Target, a transcription elongation factor from the TACK group of archaea (possibly a single domain of it): MGRKKRRRTFALKRVKRQSSMFRCPSCQHTSIVIDIDRKAGIARISCINCGLKRTIEVGEEEEQVDVYARFYDSFTEGT

Starting design, an 89-residue minibinder: SPQFDFMQFLFQKVNNVMESDDDDEIDEVADDVIDKLRQSGQDPLETLRRTRDKIDKMLEEEGDDEETIFGKILKKMKKIANKALDRLQ

This is the structural model for those sequences.
């Protein structure tokens, strides 16, 4: 069933409410949001607090935590 | 610094109601936000206005990418800040 509308949900609540929040390596706030676009094969990483933004490639089976780990490692090595 | 981080608090509250269009639920979040600001000792009007201005700047820098989780969160944070401001005025 279409899941983009608000629907509540006990049967199937697979709406995208799983926006986990991650610690930003630049400002140290728990303010990182990760948008995964599986059709494009990319993830967009954004910080609500300091405005940091990055785009990285994502594998088909990667989830937000996997993207965050790779982003974090890449950020700390490049800074 | 052990200062209360209102931006983080607002973000976390909004993230919990991202899929809600229920005005009663949004109003309850706005009341919670006001209560928390008063408990923190921060001026609710000044803090909400400053936070809204920061969100607006981020939305401008984001451009017109309204379908991302990031953009949706910013818009809902702004909506709740505006509801809280309306209730205080």

The site on the target combines strand residues, including V33, D35, S46 and K53, with loop residues, including R17 to S19, M21, C27 to S31, I48 and N49. The binder meets it mainly with its N-terminal loop and helices 1, 3 and 4. All structures and outcomes here are computed, with no assay behind them.

Mutations always refer to the binder. Each design is made from, and compared with, the baseline, meaning the best design so far.

What happens when D5Q, N15F, S20H and F70D are made together?

Result: A large predicted loss, with no reliable placement of the binder. In the baseline, binder D5 hydrogen-bonds to target H29, binder N15 bonds to the backbone of target S19, and binder S20 has no lasting contact. Binder F70 lies against target S46, C47, I48 and K53. Putting a charge in place of that ring is a plausible cause, but the four mutations cannot be separated.

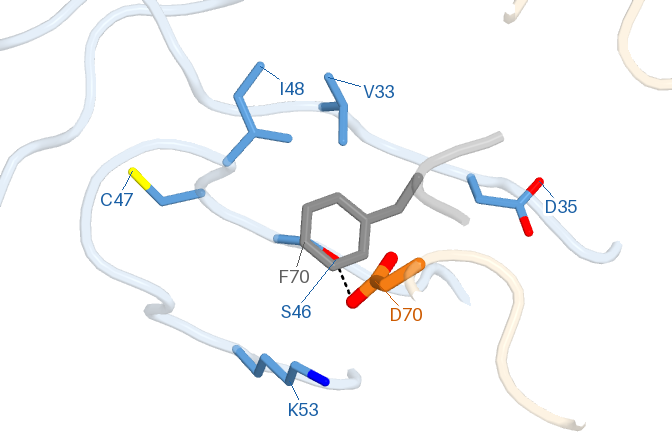
F70D beside target V33, D35, S46, C47, I48 and K53, with the old side chain gray, the new one orange and target residues blue. The close-ups each come from a single predicted structure, whose polar contacts are dashed; the text counts only contacts that most of the models share.

How does D5N, in the N-terminal loop, fare alone?

Result: It is expected to enhance affinity greatly. Asparagine keeps the hydrogen bond and packing with target H29 and adds a bond to target N49, although binder Q12 loses touch with target M21. The neutral amide can donate hydrogen bonds as well as accept them, which may suit this spot better than a carboxylate. D5N enters the baseline.

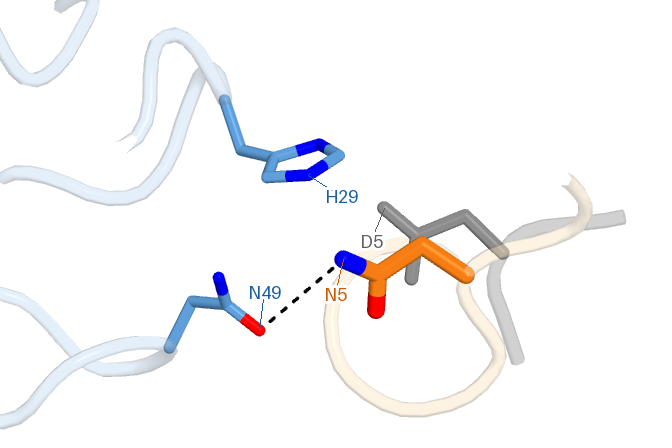
D5N with target H29 and N49.

What does M58Y do in helix 3?

Result: It is predicted to be harmless, but no improvement. Like methionine, tyrosine rests against target I48, and it also reaches G51 and bonds to the N49 backbone. Elsewhere, binder Q12 regains target M21, while binder Q8 loses its bond to the target T30 backbone. These changes may cancel out. M58 stays.

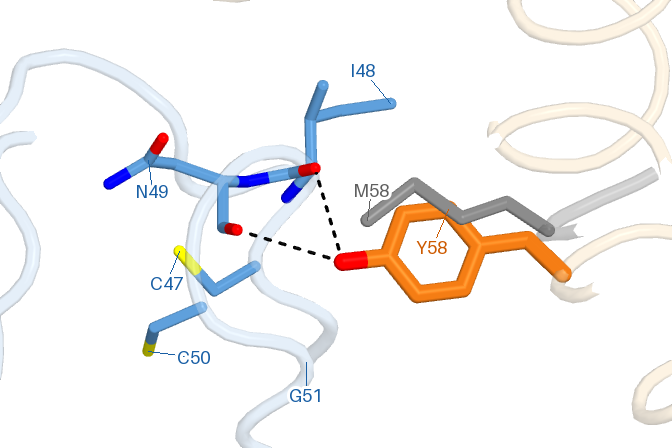
M58Y with target C47, I48, N49, C50 and G51.

What comes of pairing N5S with E19K?

Result: A predicted gain. Serine gives up the hydrogen bond to target H29 but still lies against it and bonds to N49. Binder P2 now meets target Q28 and H29, and the binder Q3 backbone bonds to H29, so the smaller residue may let the N-terminus settle closer. At position 19, glutamate leaned on target R17, whereas lysine only grazes R17 and Q18. Neither mutation can be credited alone, and both are carried forward.

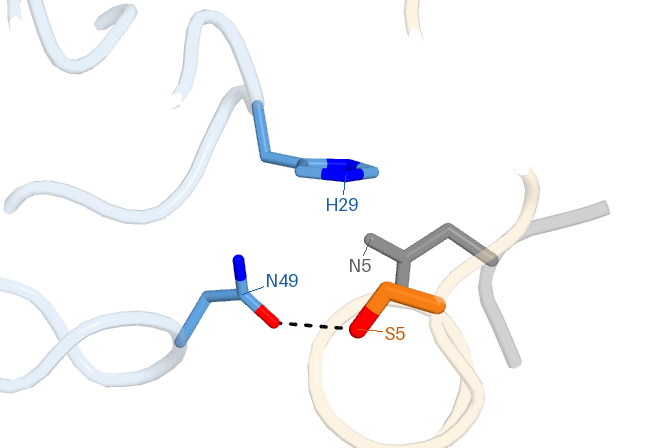
N5S with target H29 and N49.

How does I69N, in helix 4, compare?

Result: It scores about level with the baseline. Isoleucine lies against target V33 and D35, with a backbone hydrogen bond to D35. Asparagine loses V33, keeps both D35 contacts and adds a bond to the I34 backbone. A polar bond at the strand's edge seems to make up for the lost hydrophobic contact. I69 is retained.

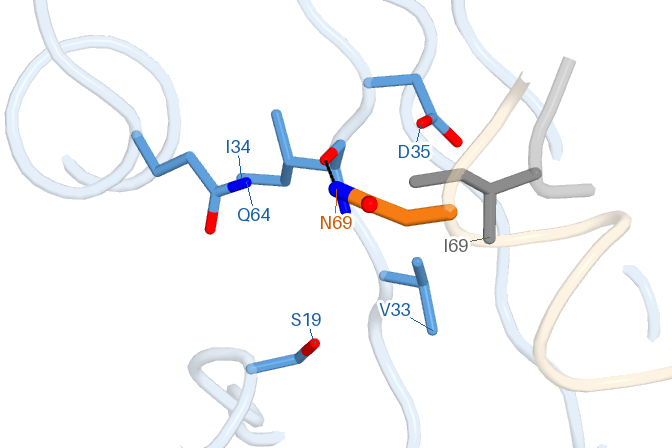
I69N with target S19, V33, I34, D35 and Q64.

What is the effect of K19D?

Result: It is predicted to be harmful. Where lysine hardly reached the target, aspartate touches target R17 and bonds to its backbone. However, binder F70 loses its backbone bond to target D35. The local gain may come at the expense of the fit at helix 4, so a new contact does not guarantee a better design. K19 stays.

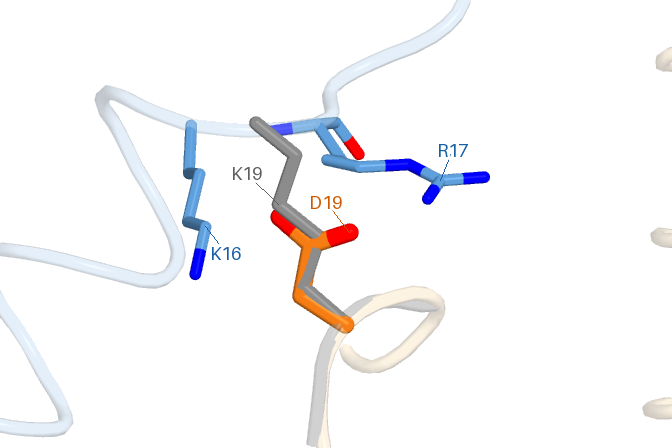
K19D with target K16 and R17, the old binder laid onto the new pose.

What if F11W and K54R are combined?

Result: The design scores far below the baseline, and its docking is too uncertain to read. Binder F11 had nestled among target M21, S31, V33 and I48, while binder K54 bonded to the target N49 backbone. Tryptophan may be too bulky for that patch, though arginine could also be responsible. Both are dropped.

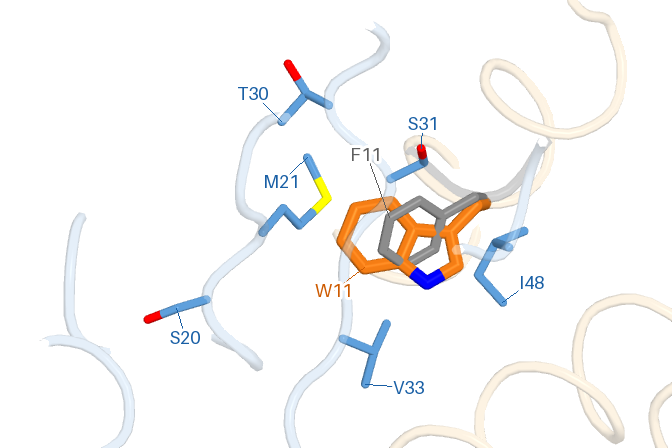
F11W with target S20, M21, T30, S31, V33 and I48, the variant laid onto the baseline pose.

How do F4I and Q8H perform together?

Result: They are expected to reduce affinity. Binder F4 brushed target H29, and isoleucine makes no lasting contact. Histidine at position 8 preserves glutamine's contact with target H29 and its bond to the T30 backbone, and adds packing against T30. Yet binder P2 slips off H29. Either mutation might unsettle the N-terminal loop, and neither is kept.

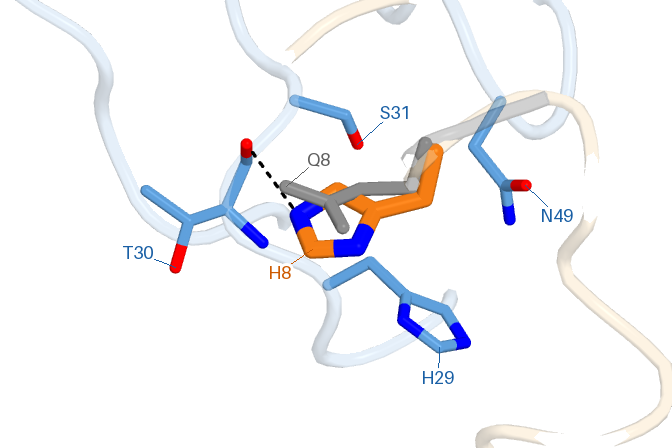
Q8H with target H29, T30, S31 and N49.

What about K19Y?

Result: The predicted effect is neutral. Tyrosine rests against target R17, which lysine only skimmed. Aromatic rings often pair well with arginine, but this peripheral contact appears to add little. The baseline keeps K19.

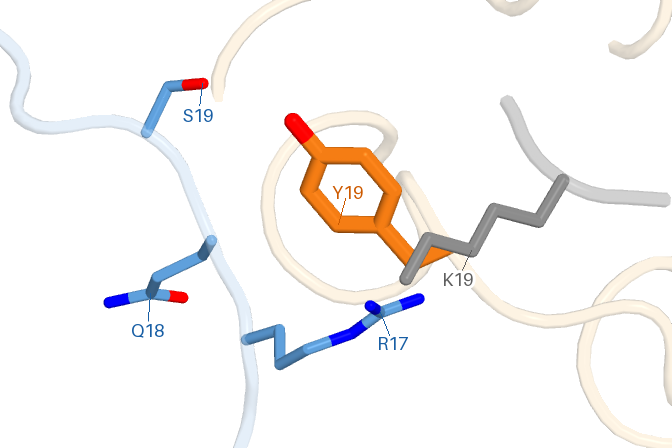
K19Y with target R17, Q18 and S19.

What follows from P2D with S5D?

Result: A large predicted loss, leaving no trustworthy pose. Binder P2 had covered target Q28 and H29, and binder S5 had touched H29 and bonded to N49. Two carboxylates may be costly to shield from water against this loop. The starting design did dock with D5, so that residue does not always prevent a pose. The pair is discarded.

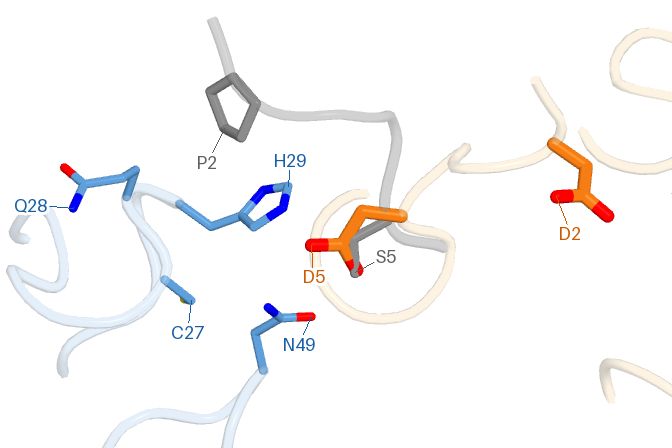
S5D and P2D with target C27, Q28, H29 and N49, the variant laid onto the baseline pose.

What happens when F11H accompanies K19D?

Result: The pair is predicted to be very harmful. Histidine keeps target M21 and I48 but loses S31 and V33, and the aspartate merely brushes target K16. Binder N15 gains a bond to target S19, but binder N15, T68 and I69 lose packing against target M21, D35 and V33, respectively. K19D alone cost less, suggesting that the smaller, more polar ring fills the hydrophobic patch poorly. Neither is adopted.

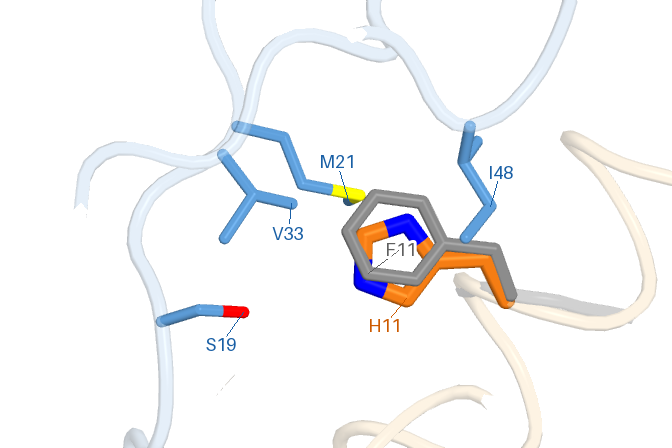
F11H with target S19, M21, V33 and I48, the old binder laid onto the new pose.

How does S5D fare alongside N15R?

Result: It scores far below the baseline, with no dependable binding geometry. Binder S5 had linked target H29 and N49, while binder N15 bonded to the target S19 backbone and lay against M21. Arginine may be too long to take over that close bond, but the aspartate could contribute too. The baseline stands.

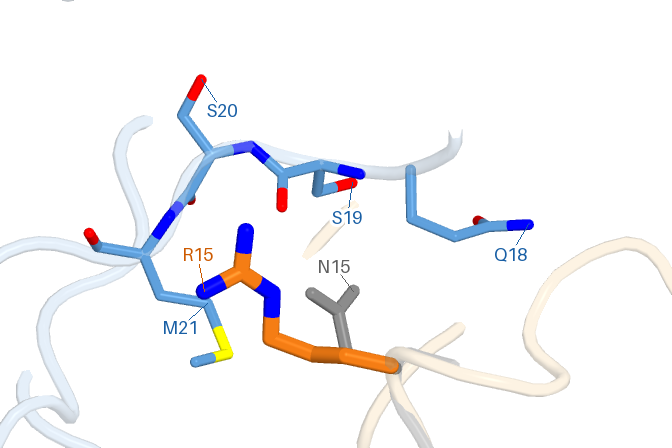
N15R with target Q18, S19, S20 and M21, the variant laid onto the baseline pose.

What do Q8K and N15S do in helix 1?

Result: They are expected to reduce affinity sharply, and the binder's position becomes uncertain. Both original amides bonded to the target backbone, binder Q8 at T30 and binder N15 at S19. Lysine cannot accept a hydrogen bond through its side chain and serine has less reach, so both anchors may be weakened. Their separate effects are unknown, and neither is kept.

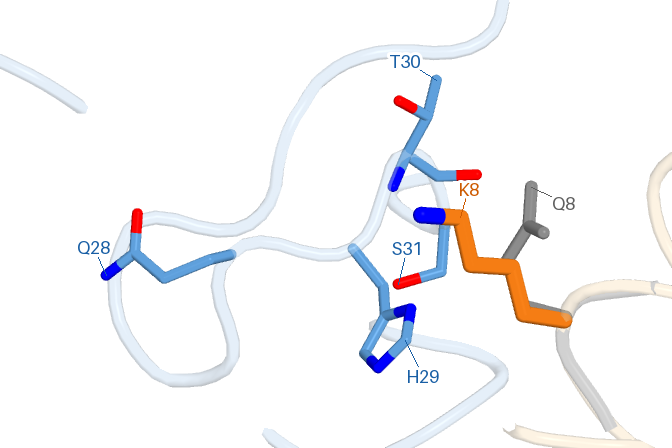
Q8K with target Q28, H29, T30 and S31, the variant laid onto the baseline pose.

What does I69F do by itself?

Result: It brings a large predicted loss. Phenylalanine still lies against target V33 and D35, but the backbone bond to D35 disappears and the binder shifts. Binder Q8 picks up target M21, while binder P2 and Q3 lose their hold on the target's Q28–H29 segment. Since the compact asparagine was tolerated, bulk is the likely problem. I69 stays.

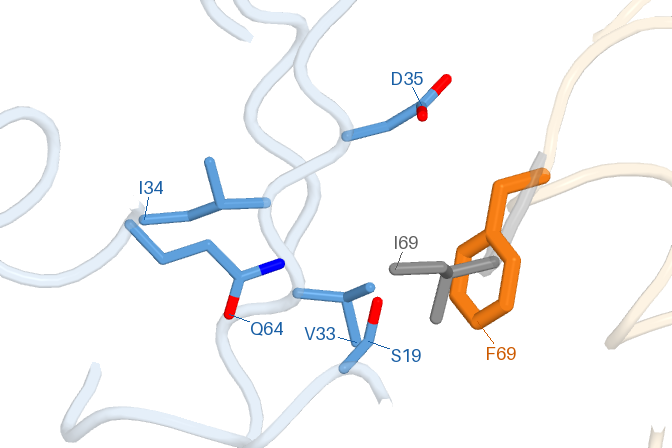
I69F with target S19, V33, I34, D35 and Q64.

What is the outcome of N16W in helix 1?

Result: It is predicted to be strongly harmful. Asparagine only skims target R17 and Q18, and tryptophan finds no consistent partner. The contacts do not explain a loss this large. The mutation is dropped.

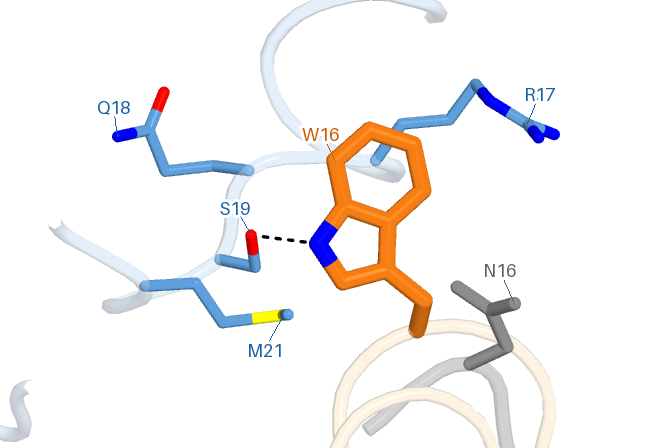
N16W with target R17, Q18, S19 and M21.

How does P2L with N16A compare?

Result: The pair is predicted to be harmless, without a gain. Leucine covers target Q28 and H29 as proline did, suggesting that either nonpolar side chain serves. Alanine grazes target Q18, where asparagine lightly touched both R17 and Q18. The baseline is unchanged.

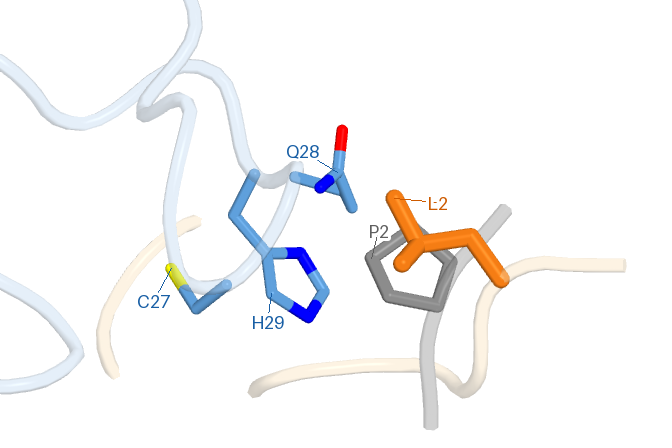
P2L with target C27, Q28 and H29.

What results from Q8M and K19L?

Result: The design scores far below the baseline. Methionine touches target H29, S31 and N49 but lacks glutamine's bond to the T30 backbone, and leucine loses lysine's faint contact with the target. The binder moves, and its P2 and Q3 come away from target Q28 and H29. Losing the polar anchor at position 8 may be responsible, though it is not tested alone. Both mutations are discarded.

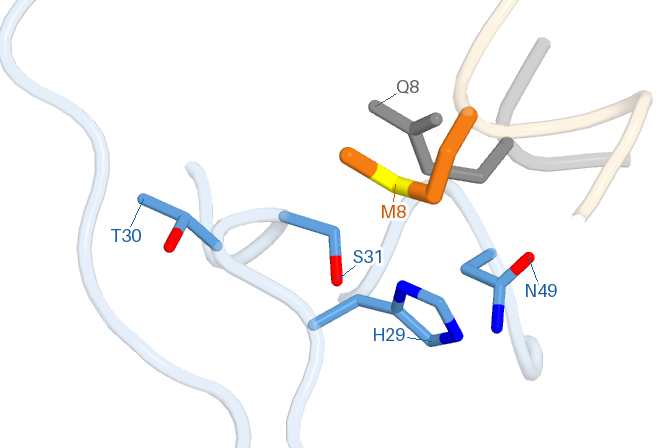
Q8M with target H29, T30, S31 and N49.

What happens with Q3R, N16R, V17I and D24E together?

Result: A predicted gain. Binder R3 keeps the backbone bond to target H29 that Q3 made. Binder R16 just reaches target Q18, no longer brushing R17, and binder positions 17 and 24 have no lasting target contact before or after. The contacts reveal no cause, and no single mutation can take the credit. All four are kept.

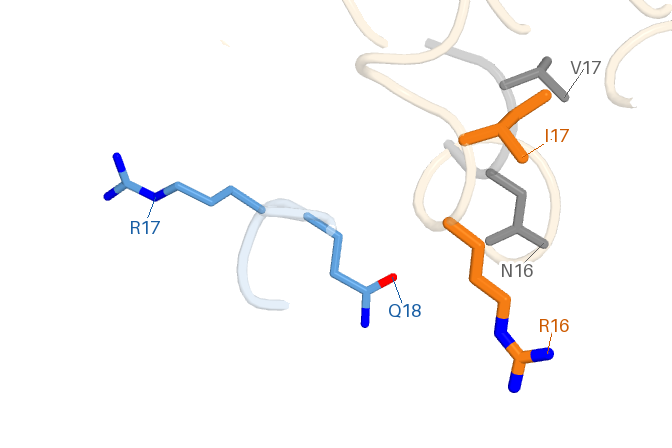
N16R and V17I with target R17 and Q18.

This last design is the best overall and scores far above the start, with a confidently predicted interface. It carries Q3R, D5S, N16R, V17I, E19K and D24E.

Final sequence: SPRFSFMQFLFQKVNRIMKSDDDEEIDEVADDVIDKLRQSGQDPLETLRRTRDKIDKMLEEEGDDEETIFGKILKKMKKIANKALDRLQ

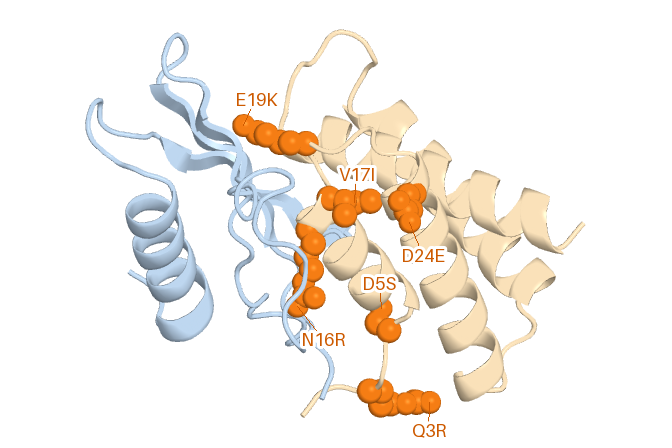
The whole final complex, with the target pale blue, the binder pale orange and side chains that differ from the start as orange spheres.

For this target, the predictions favor hydrophobic cover over M21, V33 and I48. Binder F11 and F70 supply aromatic rings, supported by M7, I73, L74 and M77. Beside them, the backbones of binder positions 69 and 70 bond to target D35, and position 69 suits a compact residue such as isoleucine or asparagine.

Around that core, the predictions favor neutral polar side chains: serine or asparagine at binder position 5, by target H29 and N49, and the amides of binder Q8 and N15, which bond to the backbone of target T30 and S19. Proline or leucine at binder position 2 covers target Q28 and H29. Binder K54 bonds to the target N49 backbone, and binder E62 and E66 form salt bridges with target K53 and R44, though none of these three is tested alone.

In the binder, the predictions argue against aspartate at 5 or 19, phenylalanine at 69 and tryptophan at 16. Replacing F11, F70, Q8 or N15 also looks risky, although that evidence comes only from combined mutations. Extra contacts at the rim, as from tyrosine at 19 or 58, bring no predicted gain by themselves.